Editing a nanobody against a Mycolicibacterium helix-turn-helix domain protein

The target is a helix-turn-helix domain protein from Mycolicibacterium: MENTRVDEAAAYFADRLRTLMGGHLAVQPRTGRQRRVTPLSVHRMLQVEHPDLKLSQTQWYRYCNGVASPRLNEVCAVADIFGVTPSYFVRDTHPH

The starting binder is a nanobody, numbered sequentially along its chain: QVQLVESGGGLVQAGDSLRLSCAASGRTFSKYEAGWFRQAPGKERERVASISPSGGSTDYADSVKGRFTISRDNAKRTLYLQMNTLKPEDTAVYYCAAGRAGLYGYWGQGTQVTVSS

The predicted pose of the binder on its target:
């Protein structure tokens, strides 16, 4: 099966994640060493903090690239890692 | 979500002490690890000290060990940095920060500390 249409929800998640990664600083506790937040480092944190998620690296990169939509529990887990509400990753379509 | 506001910076002489405070807003401050970072002109921001959500574990940069003490009061939603035996090389803008799992995404505006010789 081919999915050639860009899923707006998938693209929105990927864009929001990219913004969070760019706005956060990863700091190793004991050394204070600072590192950029990368898709790989977030995946490693998900495996530690949310081991029941069973999210493969391949599928994670698909979410990061906006070519697949994460499941709701996966959105919640990512939000937990960054300390934001899950709504950060969900497009607000409600008129203001 | 957490908003952070630093206070207590100023101009002091080498050997002096200074106490920085960081007021946190939001109900969830106690769920975040927190830390103090500093940035001197022309240098990269560096971690000075960090503290676990409960306050039970701390870490310090080697350059400040034995001189600086980080603490927190979760009931008052406040983070502190006690800076003793200040040196001119401690001159920097000091930032309060909070995050989870080693990711610091909430930052204050910074407070200037200047240590003259």

All structures and binding outcomes here are computed predictions, not laboratory measurements.

Mutant 1. Is changing glycine 102 to isoleucine, together with leucine 103 to asparagine, expected to increase the binder's affinity for the target?

Prediction: No, a decrease is expected. In the binder's CDR3 loop, Gly102 forms a backbone-to-backbone hydrogen bond with target Val27, and Leu103 rests against target Ala26, Val37, Met45 and Phe82. The mutant cannot be placed reliably on the target. A branched side chain may disturb the backbone pairing, and polar asparagine may suit the hydrophobic patch poorly, but the two effects cannot be separated. The starting design remains the running best.

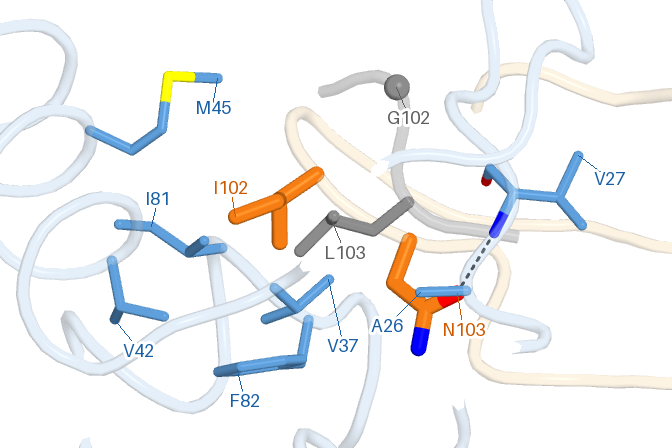
Glycine 102 to isoleucine and leucine 103 to asparagine, with old side chains in gray, new ones in orange and target residues, including Ala26, Val27, Met45 and Phe82, in blue. Each close-up shows one of several predicted models, with close polar atoms joined by dashes; the description keeps to bonds found in a majority of the models.

Mutant 2. Does the glycine 105 to glutamine mutant outperform the running best at binding?

Prediction: No, it underperforms. Gly105 in CDR3 only grazes target Gly23 and His24, and with glutamine the binding arrangement becomes uncertain. Such light contacts do not explain the loss, though glycine's small size or backbone freedom may suit this particular fit of the loop.

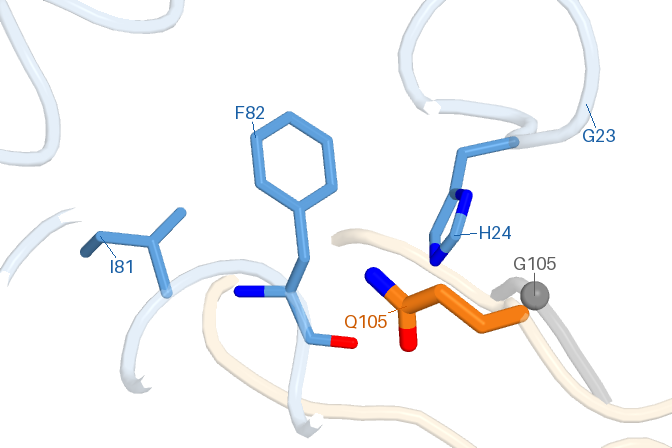
Glycine 105 to glutamine, laid onto the earlier design's pose, with target Gly23, His24, Ile81 and Phe82.

Mutant 3. Does tyrosine 104 to valine bring about stronger binding than that of the running best?

Prediction: No, modelled binding weakens. Tyr104 in CDR3 pairs its backbone with that of target Leu25 and lies against target Val27. No dependable complex emerges for the mutant. Valine can form the same backbone hydrogen bond in principle, so the missing aromatic ring is the likelier cause.

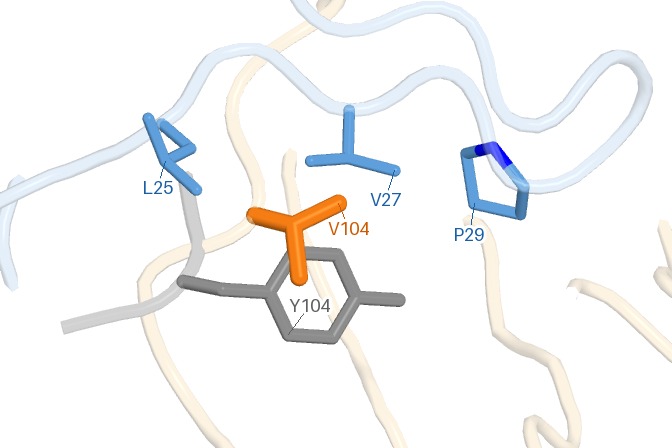
Tyrosine 104 to valine, with target Leu25, Val27 and Pro29.

Mutant 4. Were the binder to carry glycine 105 to serine, how would it fare against the target relative to the running best?

Prediction: Likely worse. Where Gly105 brushes target Gly23 and His24, serine leaves the binder's placement in doubt. A small polar side chain fares poorly here just as a long one does, which suggests that bulk alone is not the problem.

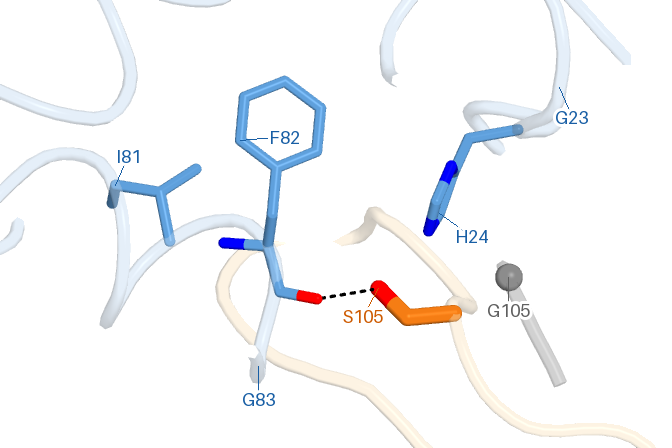
Glycine 105 to serine, with target Gly23, His24, Ile81, Phe82 and Gly83.

Mutant 5. Is arginine 100 to phenylalanine harmful or helpful to the complex with the target?

Prediction: Harmful. Arg100 in CDR3 forms a salt bridge with target Asp80 and a hydrogen bond to that residue's backbone. Phenylalanine's side chain has neither a charge nor a hydrogen bond donor, which may be why the mutant finds no convincing position on the target.

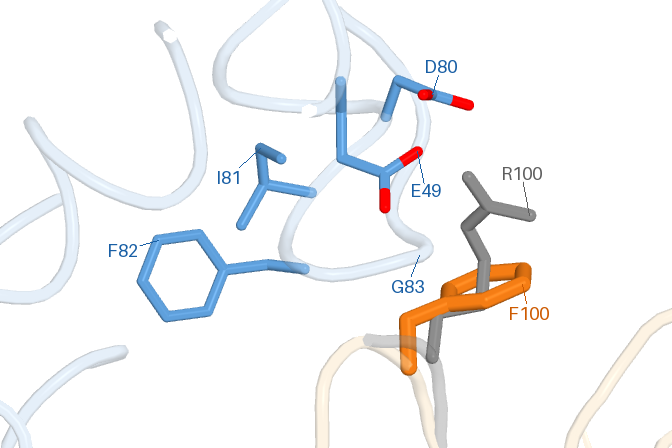
Arginine 100 to phenylalanine, laid onto the earlier design's pose, with target Glu49, Asp80, Ile81 and Gly83.

Mutant 6. Is tyrosine 106 to valine expected to increase the binder's affinity for the target?

Prediction: No, a decrease is expected. Tyr106, at the end of CDR3, hydrogen bonds to the backbone of target Gly83. The mutant's contacts are too uncertain to read. Valine gives up both the hydroxyl and the broad ring, and may simply be too short to reach this target loop.

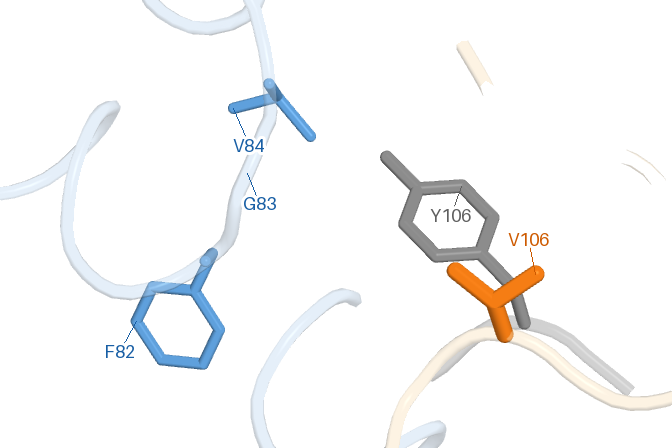
Tyrosine 106 to valine, with target Phe82, Gly83 and Val84.

Mutant 7. Does the arginine 100 to leucine mutant outperform the running best at binding?

Prediction: No, it underperforms. Leucine cannot reproduce the salt bridge and hydrogen bond from Arg100 to target Asp80, and the modelled complex is again unreliable. With aromatic and aliphatic replacements both falling short, this acidic site appears to favor a positive, hydrogen-bonding partner.

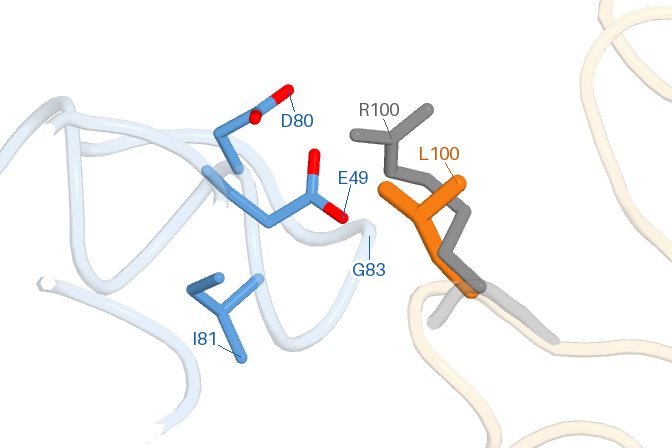
Arginine 100 to leucine, laid onto the earlier design's pose, with target Glu49, Asp80, Ile81 and Gly83.

Mutant 8. Does serine 54 to threonine bring about stronger binding than that of the running best?

Prediction: No, computed binding is about the same. Neither residue at this CDR2 position keeps in contact with the target, so the extra methyl group probably has little to act on. Elsewhere, binder Leu103 picks up a contact with target His24, without evident benefit. The edit is not kept.

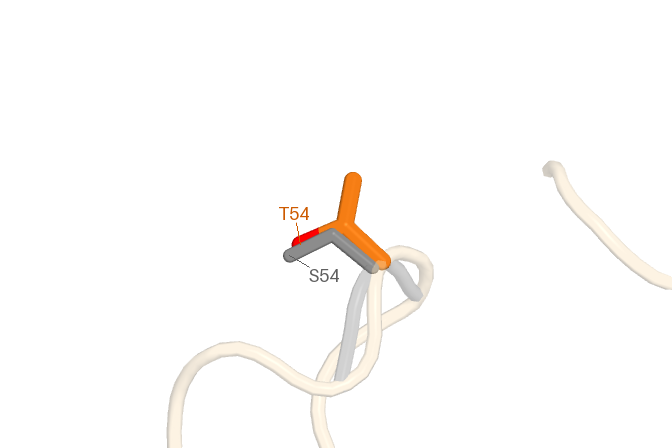
Serine 54 to threonine, with no target residue close enough to be drawn.

Mutant 9. Were the binder to carry tyrosine 32 to histidine, how would it fare relative to the running best?

Prediction: Likely worse. Tyr32 in CDR1 hydrogen bonds to the backbone of target Gly83, whereas the histidine mutant has no well-defined fit. Histidine can also form hydrogen bonds, but its shorter side chain may not span the distance.

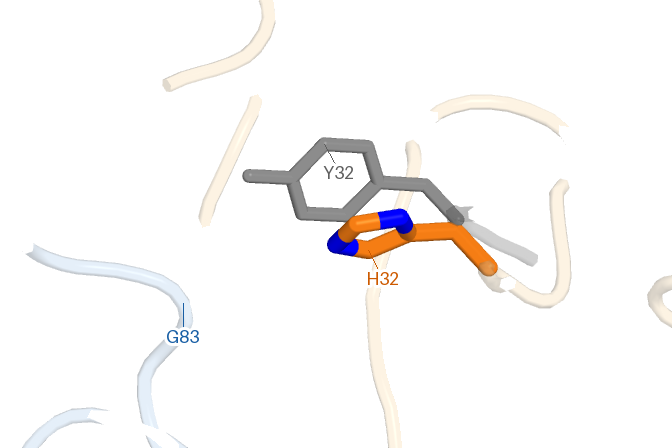
Tyrosine 32 to histidine, with target Gly83.

Mutant 10. Is leucine 103 to phenylalanine, combined with glycine 105 to leucine, harmful or helpful to the complex?

Prediction: Neither; it is roughly neutral. The binder sits differently on the target. Its Phe103 keeps leucine's contacts with target Ala26 and Val37 but trades Met45 and Phe82 for Thr38 and Ser41. Binder Leu105 presses against target His24, Met45 and Ile81, where glycine only skims Gly23 and His24. Position 105 can therefore hold a side chain, at least in this pairing and orientation, and the new packing may offset what is lost. Neither edit is kept.

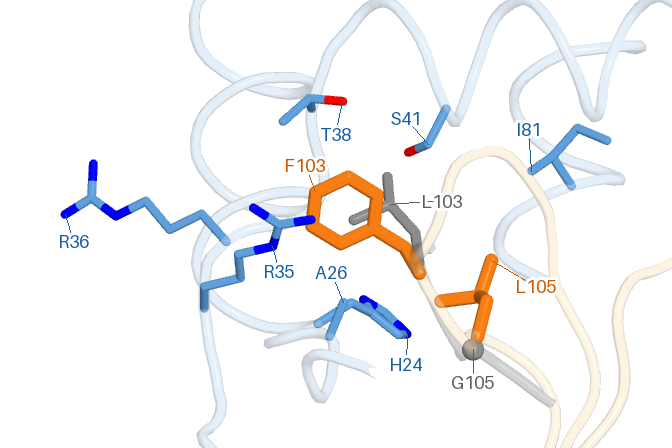
Leucine 103 to phenylalanine and glycine 105 to leucine, with the old binder laid onto the new pose beside target His24, Ala26, Thr38, Ser41 and Ile81.

Mutant 11. Is glycine 102 to methionine expected to increase the binder's affinity for the target?

Prediction: No, a decrease is expected. Gly102 pairs with the backbone of target Val27, and with methionine the binder cannot be positioned with any certainty. This time the edit stands alone, supporting the inference that close backbone pairing here depends on glycine's smallness or flexibility.

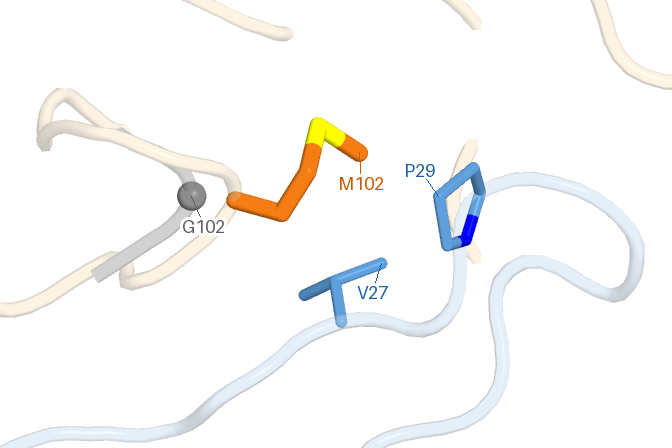
Glycine 102 to methionine, with target Val27 and Pro29.

Mutant 12. Does the alanine 101 to tyrosine mutant outperform the running best at binding?

Prediction: Yes, it outperforms by a wide margin. Ala101 in CDR3 scarcely reaches target Met45 and Glu49. Tyrosine settles against both, extends to target Asp80 and Ile81, and hydrogen bonds to Asp80. It seems to fill unused space among these helical residues, offering a ring to the nonpolar surfaces and a hydroxyl to the acid. Binder Arg47 loses a contact with target Gly32, apparently at little cost. This mutant becomes the running best.

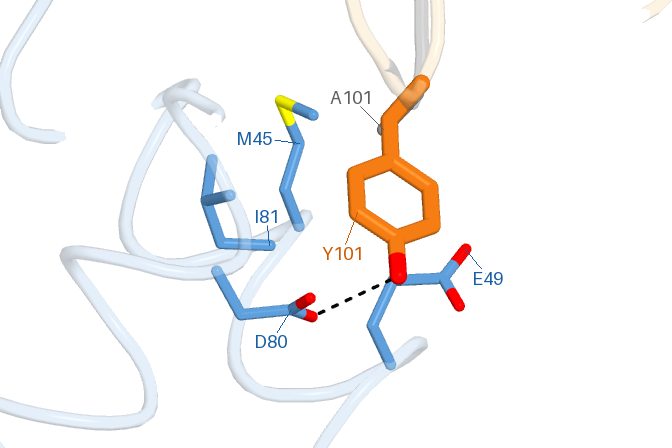
Alanine 101 to tyrosine, with target Met45, Glu49, Asp80 and Ile81.

Mutant 13. Do lysine 31 to arginine and tyrosine 101 to leucine together bring about stronger binding than that of the running best?

Prediction: No, modelled binding weakens sharply. Lys31 in CDR1 has no lasting contact with the target, while Tyr101 engages target Met45, Glu49, Asp80 and Ile81. The mutant yields no trustworthy arrangement. Losing tyrosine's ring and hydrogen bond is the more plausible cause, although the paired edits do not isolate it. Both are dropped.

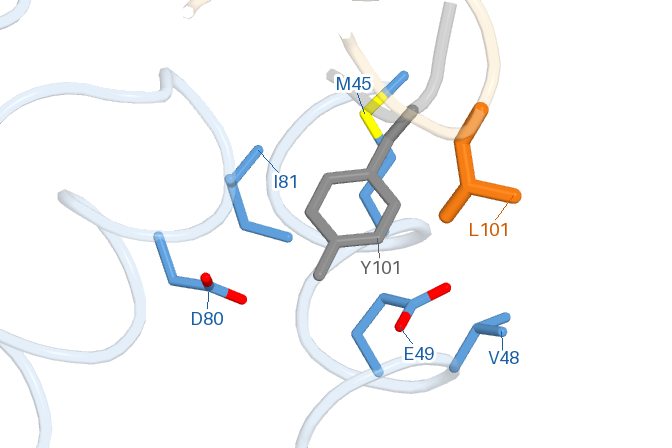
Tyrosine 101 to leucine, with target Met45, Val48, Glu49, Asp80 and Ile81.

Mutant 14. Were the binder to carry lysine 31 to arginine and aspartate 59 to glutamate, how would it fare relative to the running best?

Prediction: Likely better. In the running best, Asp59 in CDR2 makes only glancing contact with target Pro29. Glutamate, with the same charge and one more methylene, lies against that proline. Binder Arg31, like the lysine it replaces, makes no consistent target contact. The longer reach at position 59 may explain the gain, but the credit belongs to the pair. Both edits are carried into the new running best.

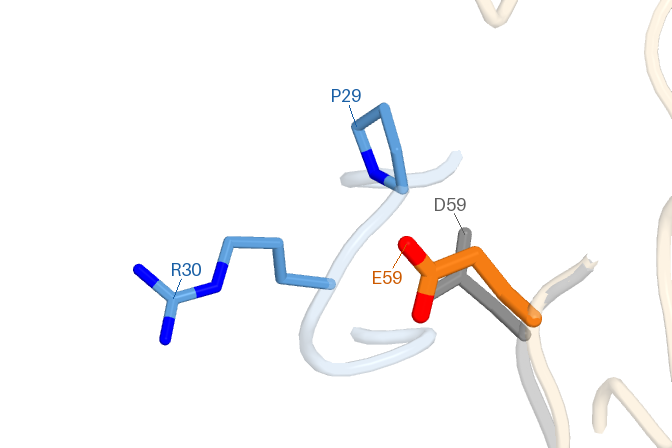
Aspartate 59 to glutamate, with target Pro29 and Arg30.

Mutant 15. Is tyrosine 32 to serine harmful or helpful to the complex with the target?

Prediction: Harmful. The hydrogen bond from Tyr32 to the backbone of target Gly83 disappears, and serine makes no stable contact in its place. Serine has a hydroxyl too, so, as with histidine, the likely shortfall is reach. Tyr32 stays.

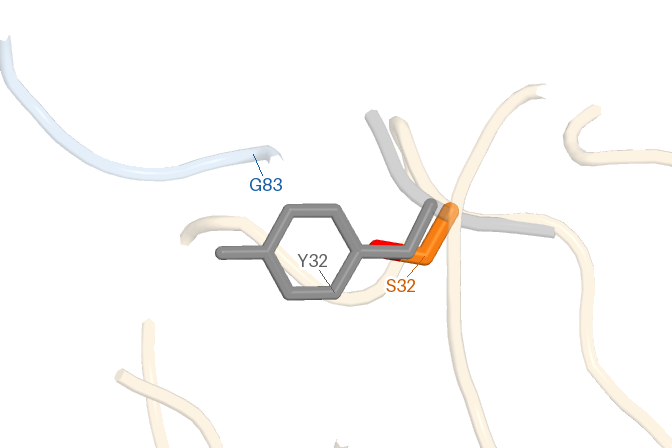
Tyrosine 32 to serine, with target Gly83.

Mutant 16. Is tyrosine 101 to phenylalanine expected to increase the binder's affinity for the target?

Prediction: No, a large decrease is expected. Phenylalanine still touches target Met45, Glu49, Asp80 and Ile81, but the hydrogen bond to Asp80 is gone. Nearby, binder Tyr106 gains packing against target Gly83 while binder Arg100 loses it. Since the edit removes only a hydroxyl, that group probably supplies much of tyrosine's advantage in this partly acidic site. Tyr101 stays.

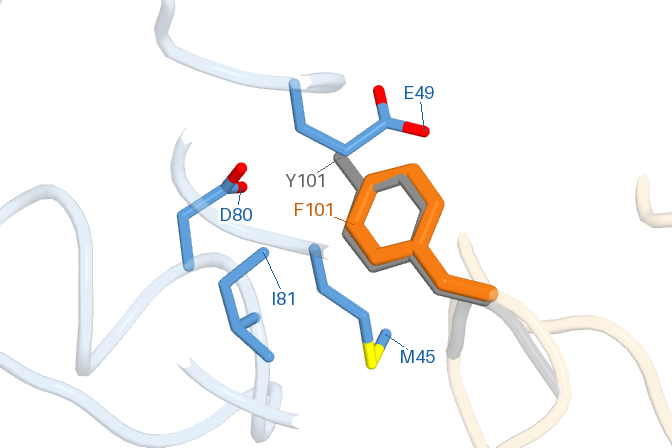
Tyrosine 101 to phenylalanine, with target Met45, Glu49, Asp80 and Ile81.

Mutant 17. Does the tyrosine 106 to tryptophan mutant outperform the running best at binding?

Prediction: Yes, it outperforms. In the running best, Tyr106 hydrogen bonds to the backbone of target Phe82 and Gly83. Tryptophan gives this up and instead leans against target His24 and Val84. Taken with valine's poor showing, this suggests that a large aromatic surface matters more here than the hydroxyl. The edit is kept.

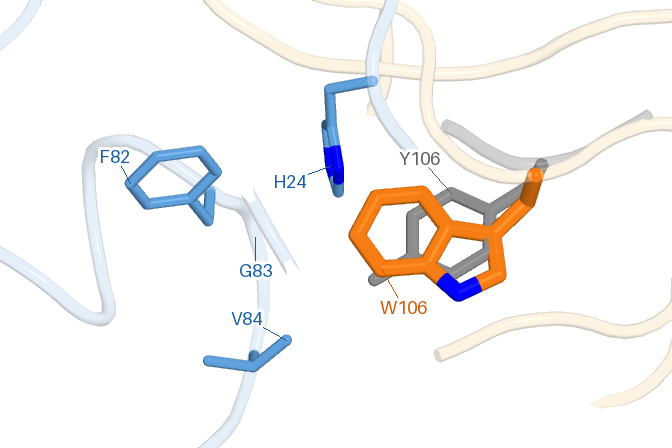
Tyrosine 106 to tryptophan, with target His24, Phe82, Gly83 and Val84.

The best design overall is mutant 17, which is predicted to bind far better than the starting nanobody. It carries lysine 31 to arginine, aspartate 59 to glutamate, alanine 101 to tyrosine and tyrosine 106 to tryptophan.

Its sequence is: QVQLVESGGGLVQAGDSLRLSCAASGRTFSRYEAGWFRQAPGKERERVASISPSGGSTEYADSVKGRFTISRDNAKRTLYLQMNTLKPEDTAVYYCAAGRYGLYGWWGQGTQVTVSS

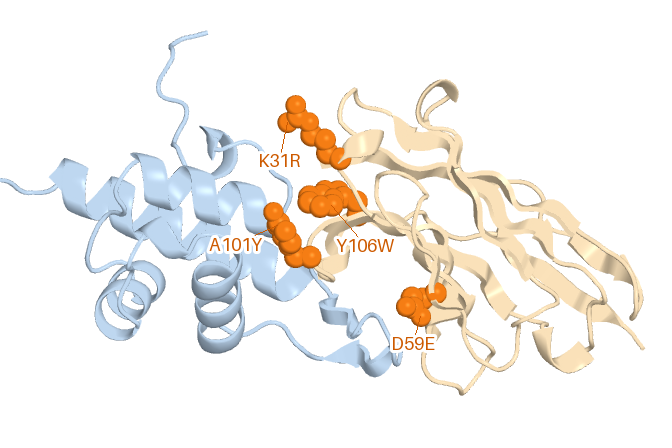
The whole final complex, with the target in pale blue, the binder in pale orange and the side chains that differ from the start as orange spheres.

For this target, the predictions favor an interface carried mainly by CDR3, with polar partners for target Asp80. Binder Arg100 supplies the positive charge, and Tyr101 supplies a hydroxyl on a ring that also meets target Met45, Glu49 and Ile81. Further along the loop, Gly102 and aromatic Tyr104 pair their backbones with the target strand at Val27 and Leu25, while hydrophobic Leu103 covers target Ala26, Met45 and Phe82. Binder position 106 favors a broad ring, with tryptophan the best of those tried.

Around this core, the predictions favor the reach of binder Tyr32 toward target Gly83, and binder Glu59 beside target Pro29, the latter tested only together with Arg31. The binder's framework contributes too, with Gln1, Phe37, Arg45, Arg47 and Trp107 all touching the target, though no edit tests their importance.

The predictions argue against hydrophobic replacements for binder Arg100, removing the hydroxyl of Tyr101, adding bulk at Gly102, and shortening the aromatic side chains at positions 32, 104 and 106. At binder position 105 they favor leaving glycine in place and avoiding polar side chains, since even leucine only breaks even, and does so alongside a second edit in a different orientation.